Client: An arginine stands out among the many acidic residues at this site on our target, a bacterial CPXCG motif-containing cysteine-rich protein.

The target is: MATTVDNYFQAGWRDQQHTCAACEWKGSSRAMVMELAEDVTEYDCPVCENPLLIVVHPDIDQVQAAAASGNEEAQQQLEIIASFPRPD

The starting nanobody is: QVQLQESGGGLVQPGGSLRLSCAASGFTVSTSYLSWVRQAPGEGREWVSYIIGAGGDTYYARSVKGRFTIARDNVKNTLYLLMDSLKSDDTAVYYCARGVAFLKGWEGNFHWGQGTQVTVSS

Structure prediction before any mutation:
Amino acid sequence: MATTVDNYFQAGWRDQQHTCAACEWKGSSRAMVMELAEDVTEYDCPVCENPLLIVVHPDIDQVQAAAASGNEEAQQQLEIIASFPRPD
Amino acid sequence: QVQLQESGGGLVQPGGSLRLSCAASGFTVSTSYLSWVRQAPGEGREWVSYIIGAGGDTYYARSVKGRFTIARDNVKNTLYLLMDSLKSDDTAVYYCARGVAFLKGWEGNFHWGQGTQVTVSS
């Protein structure tokens, strides 16, 4: 089973080491193959494509909370959001 | 005042290379969420590549993995798509886009450029 990250803005998940159970490849998500889906980003082993890491996409409440705590990536997401009309 | 202007398209033979540029204004490319999207005649838009914020994680469609590279130049405030080993199937108008593709409730909100034509033909 792939490891799951529920908090996109939690520090360190991009540097966490993983071992592919299928082919014994080792590395972090920075070296994996990224697949973007609607609700998650999946990171696969670069050798055999076995899924190793699932990162759950944030919702707006998570973005707002992280930005208020000083997270720069969250602040940039809010800047992009503010450039569009609100969906209501 | 977000503006995106693509350039660098053209006619190239199969196996050739091109570099597309997207000059940006109204925001800083180095920390933004940017993508390349292409549309062939009579087809829908296909997401080619995506680069995520300051973290810099990159996505490539399976049809272009290993052949295309997305990159940002902070000095020129410009996004690039480096295309190698071009095939006829890569013929399309290529668009630069800014938006957060994965934020729930906002997935369709993007600023688009006008596009640049890439034609791969012998």

Consultant: That is target Arg14, which forms a salt bridge with binder Asp57. Numbering is sequential along each chain, with no antibody scheme. All structures and binding outcomes here are computed rather than measured.

Client: Does Phe110→Met gain affinity?

Consultant: No, predicted affinity is about the same, so the starting design stays. Either side chain at this CDR3 position only grazes target Phe84.

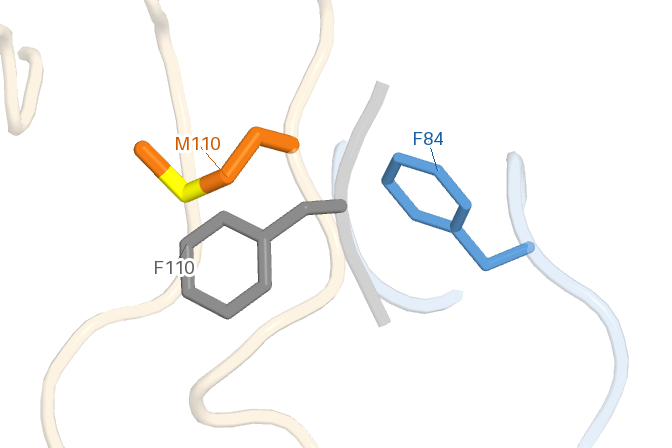
Phe110→Met beside target Phe84, with the old side chain gray, the new one orange and target residues blue. The close-ups each come from a single predicted structure, whose polar contacts are dashed; some don't hold up in repeat predictions, and the text doesn't count them.

Client: Are Val100→Phe, Leu103→Ile, Lys104→Arg and Asn109→Leu together favourable or unfavourable?

Consultant: Strongly favourable in the prediction, and this becomes the best design so far. Phe100 reaches target Tyr8, Phe9 and Pro58, where valine met Gln77 and Ile80. Ile103 trades target Ile60 and Ile81 for Val63 and Gln77, while Leu109 keeps the contact with target Phe84. Unlike the loosely placed lysine, Arg104 forms a salt bridge with target Asp59 and hydrogen-bonds to the neighbouring backbone. Aromatic packing and charge pairing plausibly help, but no edit earns the credit alone.

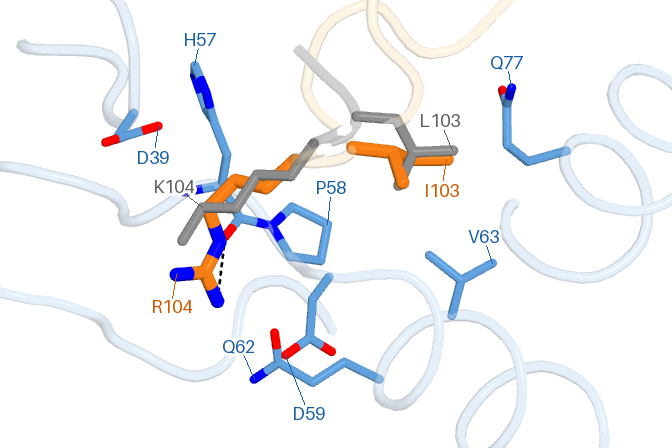
Leu103→Ile and Lys104→Arg near target His57, Asp59, Val63 and Gln77.

Client: Would Tyr33→Leu leave binding unaffected?

Consultant: No, predicted binding drops sharply. This CDR1 tyrosine only skims target Tyr8, Glu73 and Gln76, yet with leucine the pose shifts, and CDR2 loses contacts with target Arg14, Arg30 and Tyr43. The cost may lie in that shift.

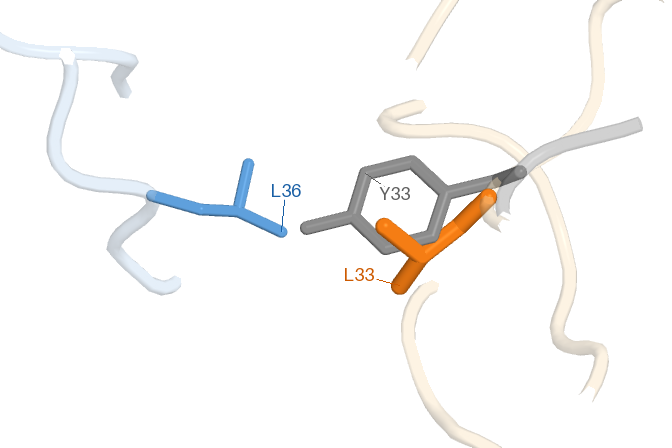
Tyr33→Leu near target Leu36, with the old binder laid onto the new pose.

Client: Do Thr31→Ser, Phe100→Val, Arg104→Pro and Leu109→Asn compromise binding?

Consultant: Yes, severely in the prediction, which finds no reliable pose. The edits remove the ring against target Tyr8 and Phe9 and the charge paired with target Asp59, though their separate costs are unknown.

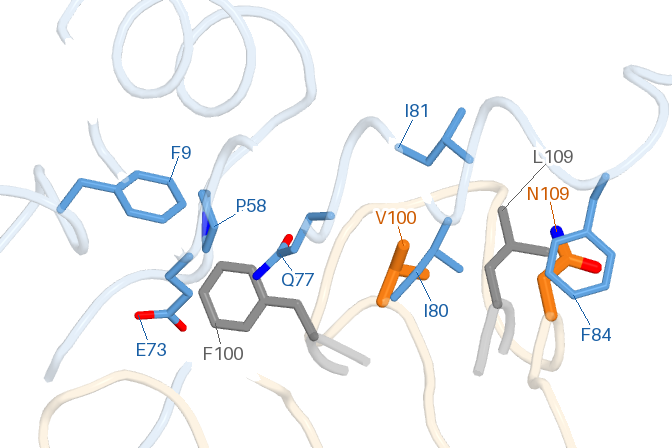
Phe100→Val and Leu109→Asn with target Phe9, Pro58, Gln77 and Phe84.

Client: How does the Tyr59→Gln mutant compare with the best design so far?

Consultant: It is predicted to bind far more weakly. This CDR2 tyrosine hydrogen-bonds to target Arg14 and Ser29 and lies against Arg30 and Tyr43. Glutamine manages only the target's Ser29 backbone and Met34, and neighbouring binder contacts disappear, suggesting that tyrosine organises this patch.

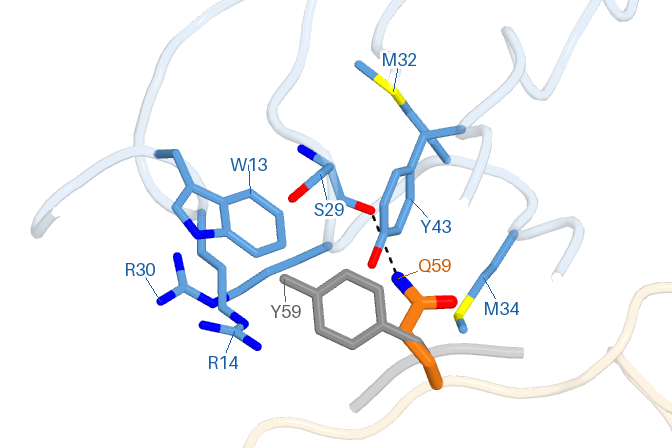
Tyr59→Gln among target Arg14, Ser29, Met34 and Tyr43.

Client: Is there an affinity gain from Tyr59→Glu, Trp106→Tyr, Glu107→Phe and Phe110→His?

Consultant: No, modelled affinity falls steeply. Phe107 replaces a negative charge near target Asp39 with new packing, but Glu59 rests only against target Met34. Losing the tyrosine's network may outweigh any gain.

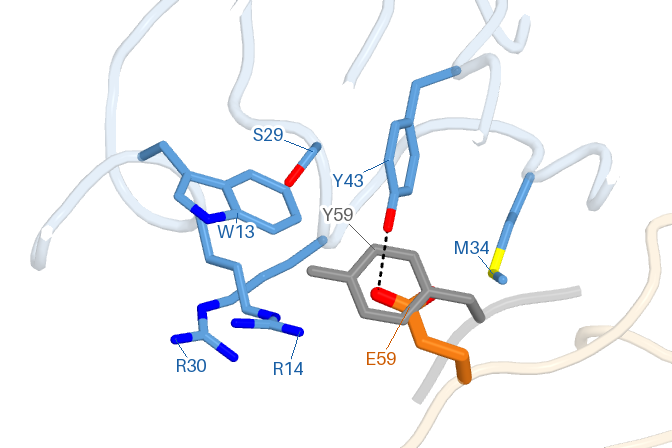
Tyr59→Glu with target Arg14, Arg30, Met34 and Tyr43.

Client: Is Tyr59→Asn favourable or unfavourable?

Consultant: Very unfavourable, as computed. Asparagine meets target Met34 but loses the hydrogen bonds to Arg14 and Ser29. A short polar group apparently cannot replace the ring and hydroxyl.

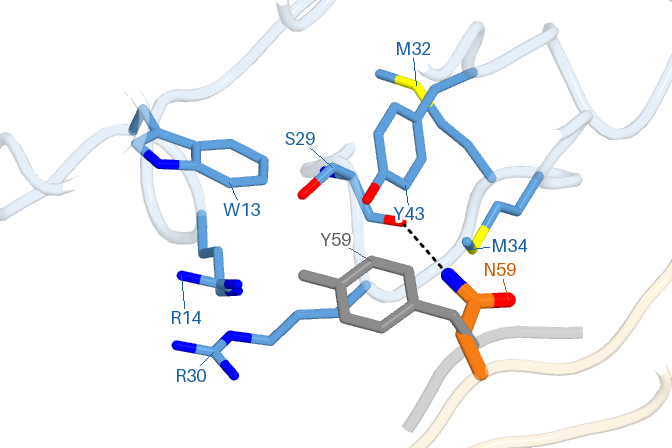
Tyr59→Asn near target Arg14, Ser29 and Met34.

Client: Is binding unaffected by Phe100→Val, Ile103→Leu, Trp106→Arg and Leu109→Asn?

Consultant: No, it is expected to drop greatly. These edits alter CDR3 side chains that cover target Phe9, Val63, Ile81 and Phe84. No dependable pose emerges, so contacts cannot single out a cause.

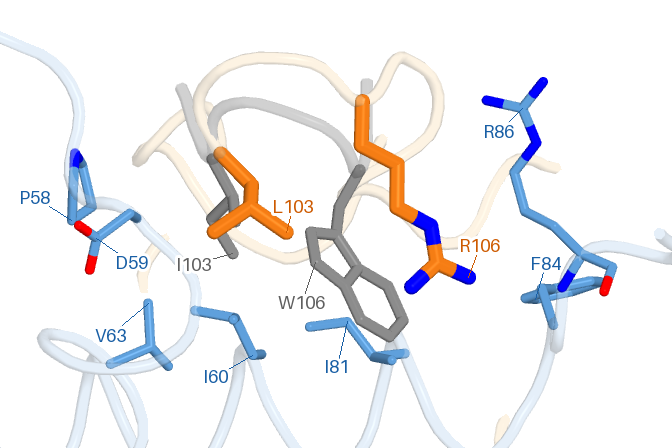
Ile103→Leu and Trp106→Arg with target Ile60, Val63 and Ile81.

Client: Does combining Ser32→Thr, Asp57→Gln and Tyr59→Lys compromise binding?

Consultant: Yes, heavily in the model, and the pose is uncertain. The binder gives up its tyrosine and the acid paired with target Arg30. Lysine might also be repelled by the target's arginines.

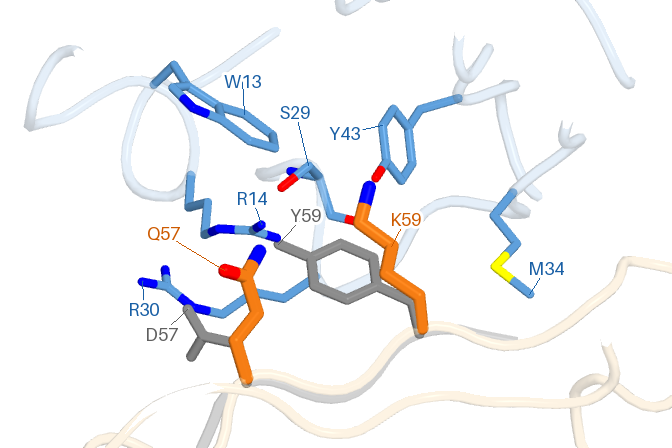
Tyr59→Lys and Asp57→Gln near target Arg14 and Arg30, with the mutant laid onto the earlier design's pose.

Client: How does the mutant with Tyr59→Phe, Glu107→Gln and Leu109→Tyr bind?

Consultant: Far more weakly than the best design so far, by prediction. Phe59 still touches target Tyr43 but lacks the hydroxyl for bonding to Arg14 and Ser29. Gln107 makes little contact, while Tyr109 adds target Ile81. The missing hydroxyl is a likely cause, though it is not isolated here.

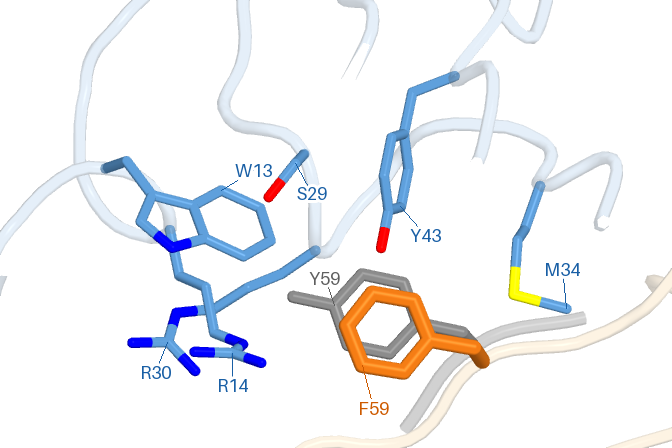
Tyr59→Phe among target Arg14, Ser29, Met34 and Tyr43.

Client: Is Ile52→Ser a gain-of-affinity edit?

Consultant: Yes, predicted affinity improves, and the edit is carried forward. Isoleucine leans on target Arg14, which serine hardly reaches. Binder Asp57 now packs against that arginine, Ser32 hydrogen-bonds to target Gln76, and Thr31 meets target Glu72. A smaller CDR2 residue may let its neighbours settle closer.

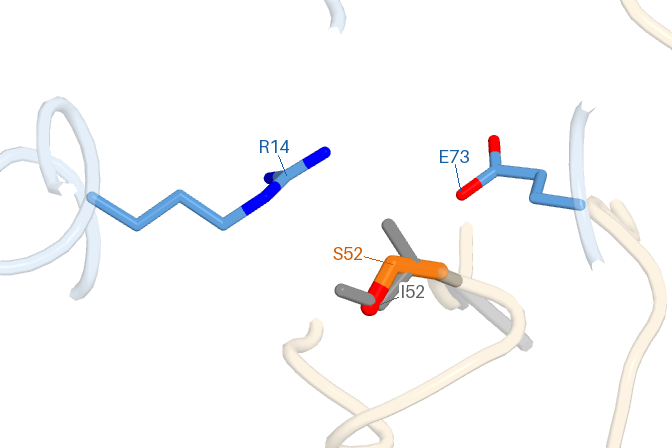
Ile52→Ser beside target Arg14 and Glu73.

Client: Is Ile103→Leu alone favourable or unfavourable?

Consultant: Strongly unfavourable in this design's prediction. Isoleucine nestles among target Pro58, Asp59, Val63 and Gln77. Leucine branches differently, but without a trustworthy pose the size of the loss is unexplained.

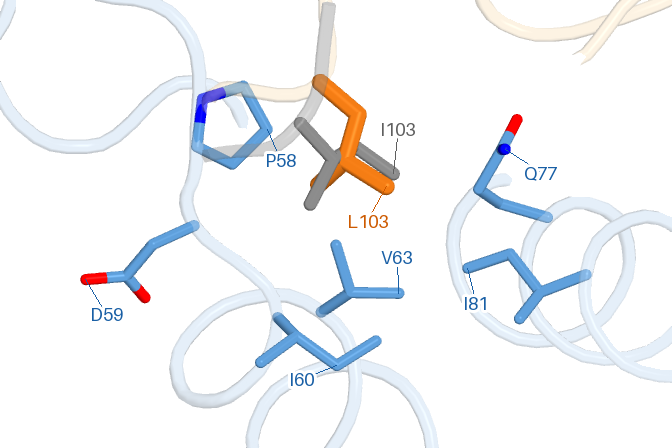
Ile103→Leu among target Pro58, Asp59, Val63 and Gln77.

Client: Would Thr31→Tyr, Tyr33→Lys and Phe100→Tyr leave binding as it is?

Consultant: No, computed binding falls sharply, with no clear pose. The original CDR1 residues touch target Glu72, Tyr8 and Glu73, and Phe100 sits against target His57 and Pro58. Added bulk could crowd these spots, but that is conjecture.

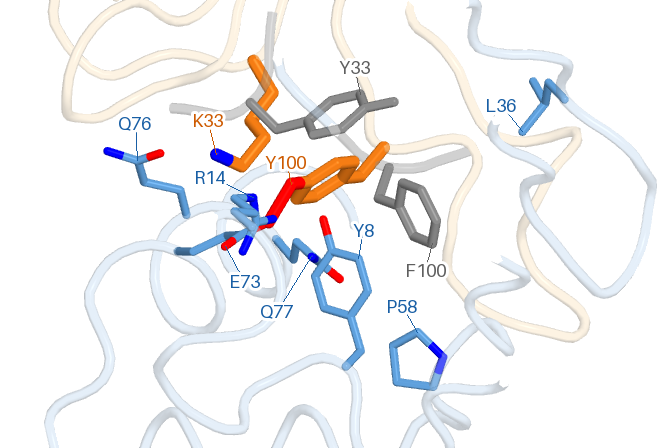
Phe100→Tyr and Tyr33→Lys with target Tyr8, Pro58 and Glu73.

Client: Do Gly99→Leu, Phe102→Leu and Leu109→Asn compromise binding?

Consultant: Yes, the predicted loss is large, and no convincing complex forms. CDR3 loses a flexible glycine, a ring against target Leu36, Glu38 and His57, and a hydrophobic partner for target Phe84. Any of these could matter.

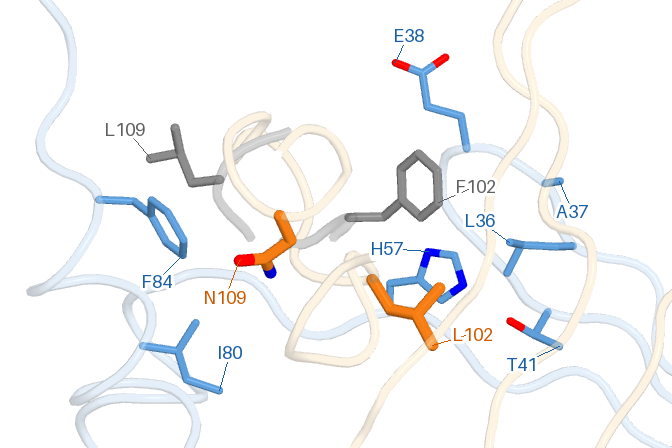
Phe102→Leu and Leu109→Asn with target Leu36, His57 and Phe84.

Client: Describe binding with Tyr33→Arg, Arg98→Gln, Phe100→Val and Leu109→Phe.

Consultant: It is modelled as far weaker than for the best design so far. Gln98 loses arginine's salt bridge to target Glu79 and hydrogen bond to Gln76. Val100 no longer reaches target Pro58, and Arg33 only brushes the tyrosine's former partners, although Phe109 retains target Phe84.

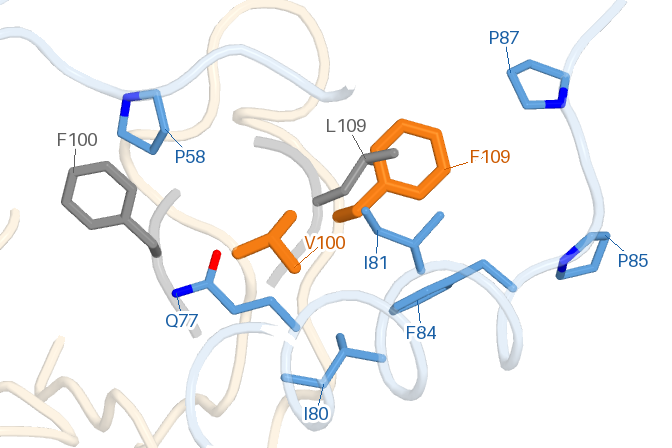
Phe100→Val and Leu109→Phe near target Pro58, Ile80 and Phe84.

Client: Do Gly99→Leu, Phe100→Val and Leu109→Asn raise affinity?

Consultant: No, predicted affinity is much lower, and the pose is unresolved. Added bulk near target Gln77 and Ile80, or poorer packing on Pro58 and Phe84, might unsettle CDR3.

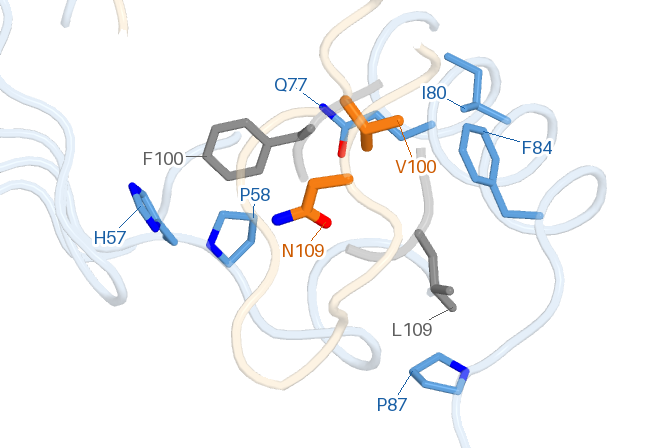
Phe100→Val and Leu109→Asn with target Pro58, Gln77 and Phe84.

Client: Does Ser32→Gly favour or disfavour binding?

Consultant: It strongly disfavours predicted binding. Glycine loses the hydrogen bond to target Gln76, and binder Thr31 loses target Glu72. Serine probably helps hold CDR1 against this helix.

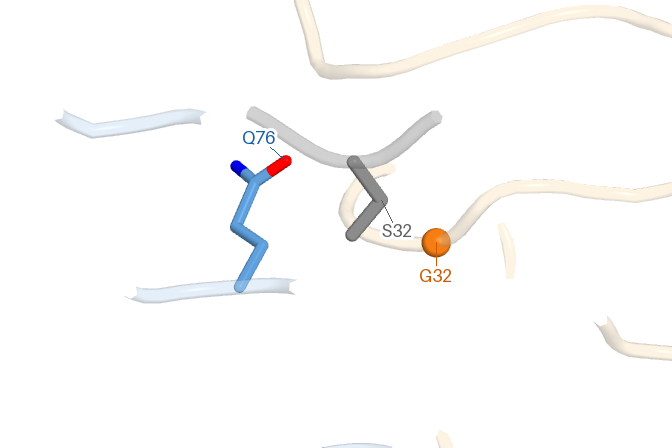
Ser32→Gly beside target Gln76.

Client: Would Tyr33→Leu, Ile103→Leu and Trp106→Arg leave binding unaffected?

Consultant: No, predicted binding rises, making this the best design so far. Leu33 keeps target Glu73, Leu103 lies against target Pro58, Gln77 and Ile81, and Arg106 retains target Ile60 and Pro87 while giving up Ile81. Binder Arg104 gains packing and a hydrogen bond to target Gln62. Each leucine fares badly alone in an earlier design, so the edits seem to depend on their context, in a way the contacts do not fully explain.

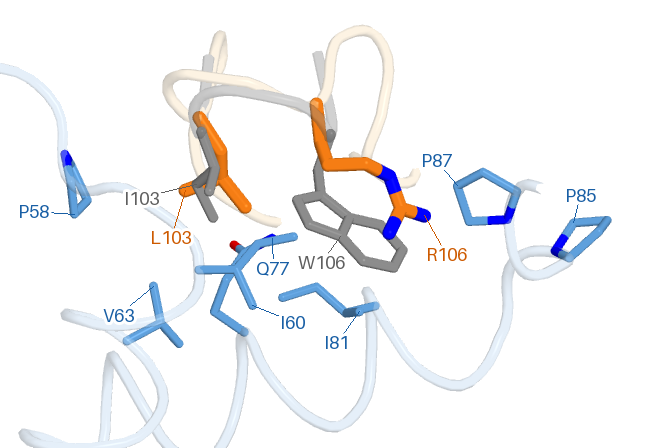
Ile103→Leu and Trp106→Arg among target Pro58, Ile60, Ile81 and Pro87.

Client: Does Phe110→Ser compromise binding?

Consultant: No, predicted binding roughly matches the best design so far, which keeps Phe110. Both side chains merely skirt target Ile80 and Phe84.

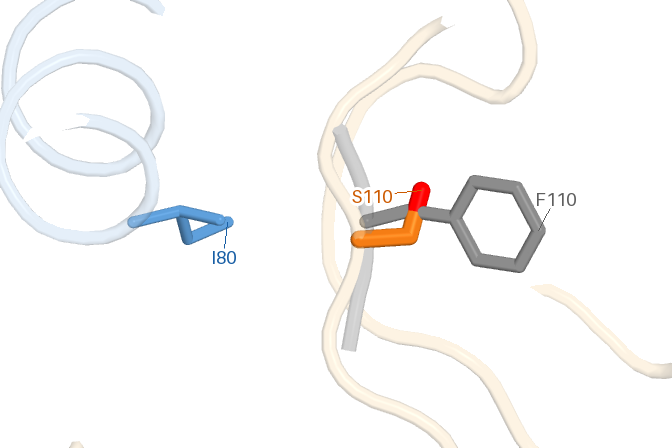
Phe110→Ser beside target Ile80.

Client: Which design is best overall?

Consultant: The one carrying Tyr33→Leu, Ile52→Ser, Val100→Phe, Lys104→Arg, Trp106→Arg and Asn109→Leu, with position 103 back to leucine. It is predicted to bind far better than the start, through a confidently modelled interface.

Its sequence is: QVQLQESGGGLVQPGGSLRLSCAASGFTVSTSLLSWVRQAPGEGREWVSYISGAGGDTYYARSVKGRFTIARDNVKNTLYLLMDSLKSDDTAVYYCARGFAFLRGREGLFHWGQGTQVTVSS

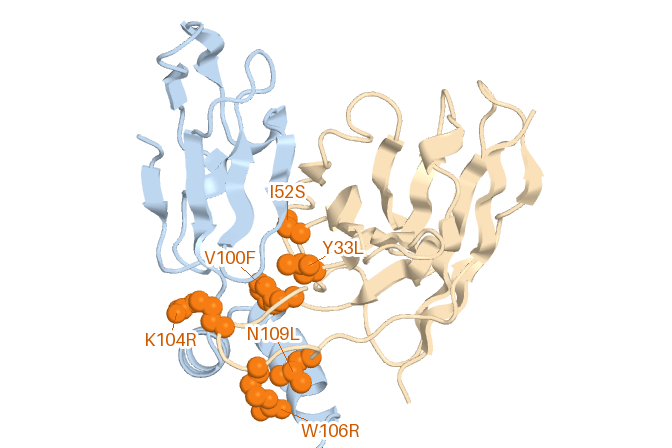
The final complex, with the target pale blue, the binder pale orange and side chains that differ from the start as orange spheres.

Client: What does this target want from a binder?

Consultant: In CDR2, the predictions favour Tyr59, with its ring and hydroxyl at target Arg14 and Ser29, alongside acidic Asp57 and small Ser52. In CDR1, they favour Ser32 hydrogen-bonding to target Gln76.

In CDR3, they favour aromatic Phe100 and Phe102 and aliphatic Leu109 for packing, with Arg98 and Arg104 pairing with target Glu79 and Asp59, though that evidence comes from combined edits. Binder position 110 is tolerant, while 33, 103 and 106 are best judged together. The changes to avoid are replacing Tyr59, removing Ser32's side chain, and stripping CDR3 of its rings and salt bridges.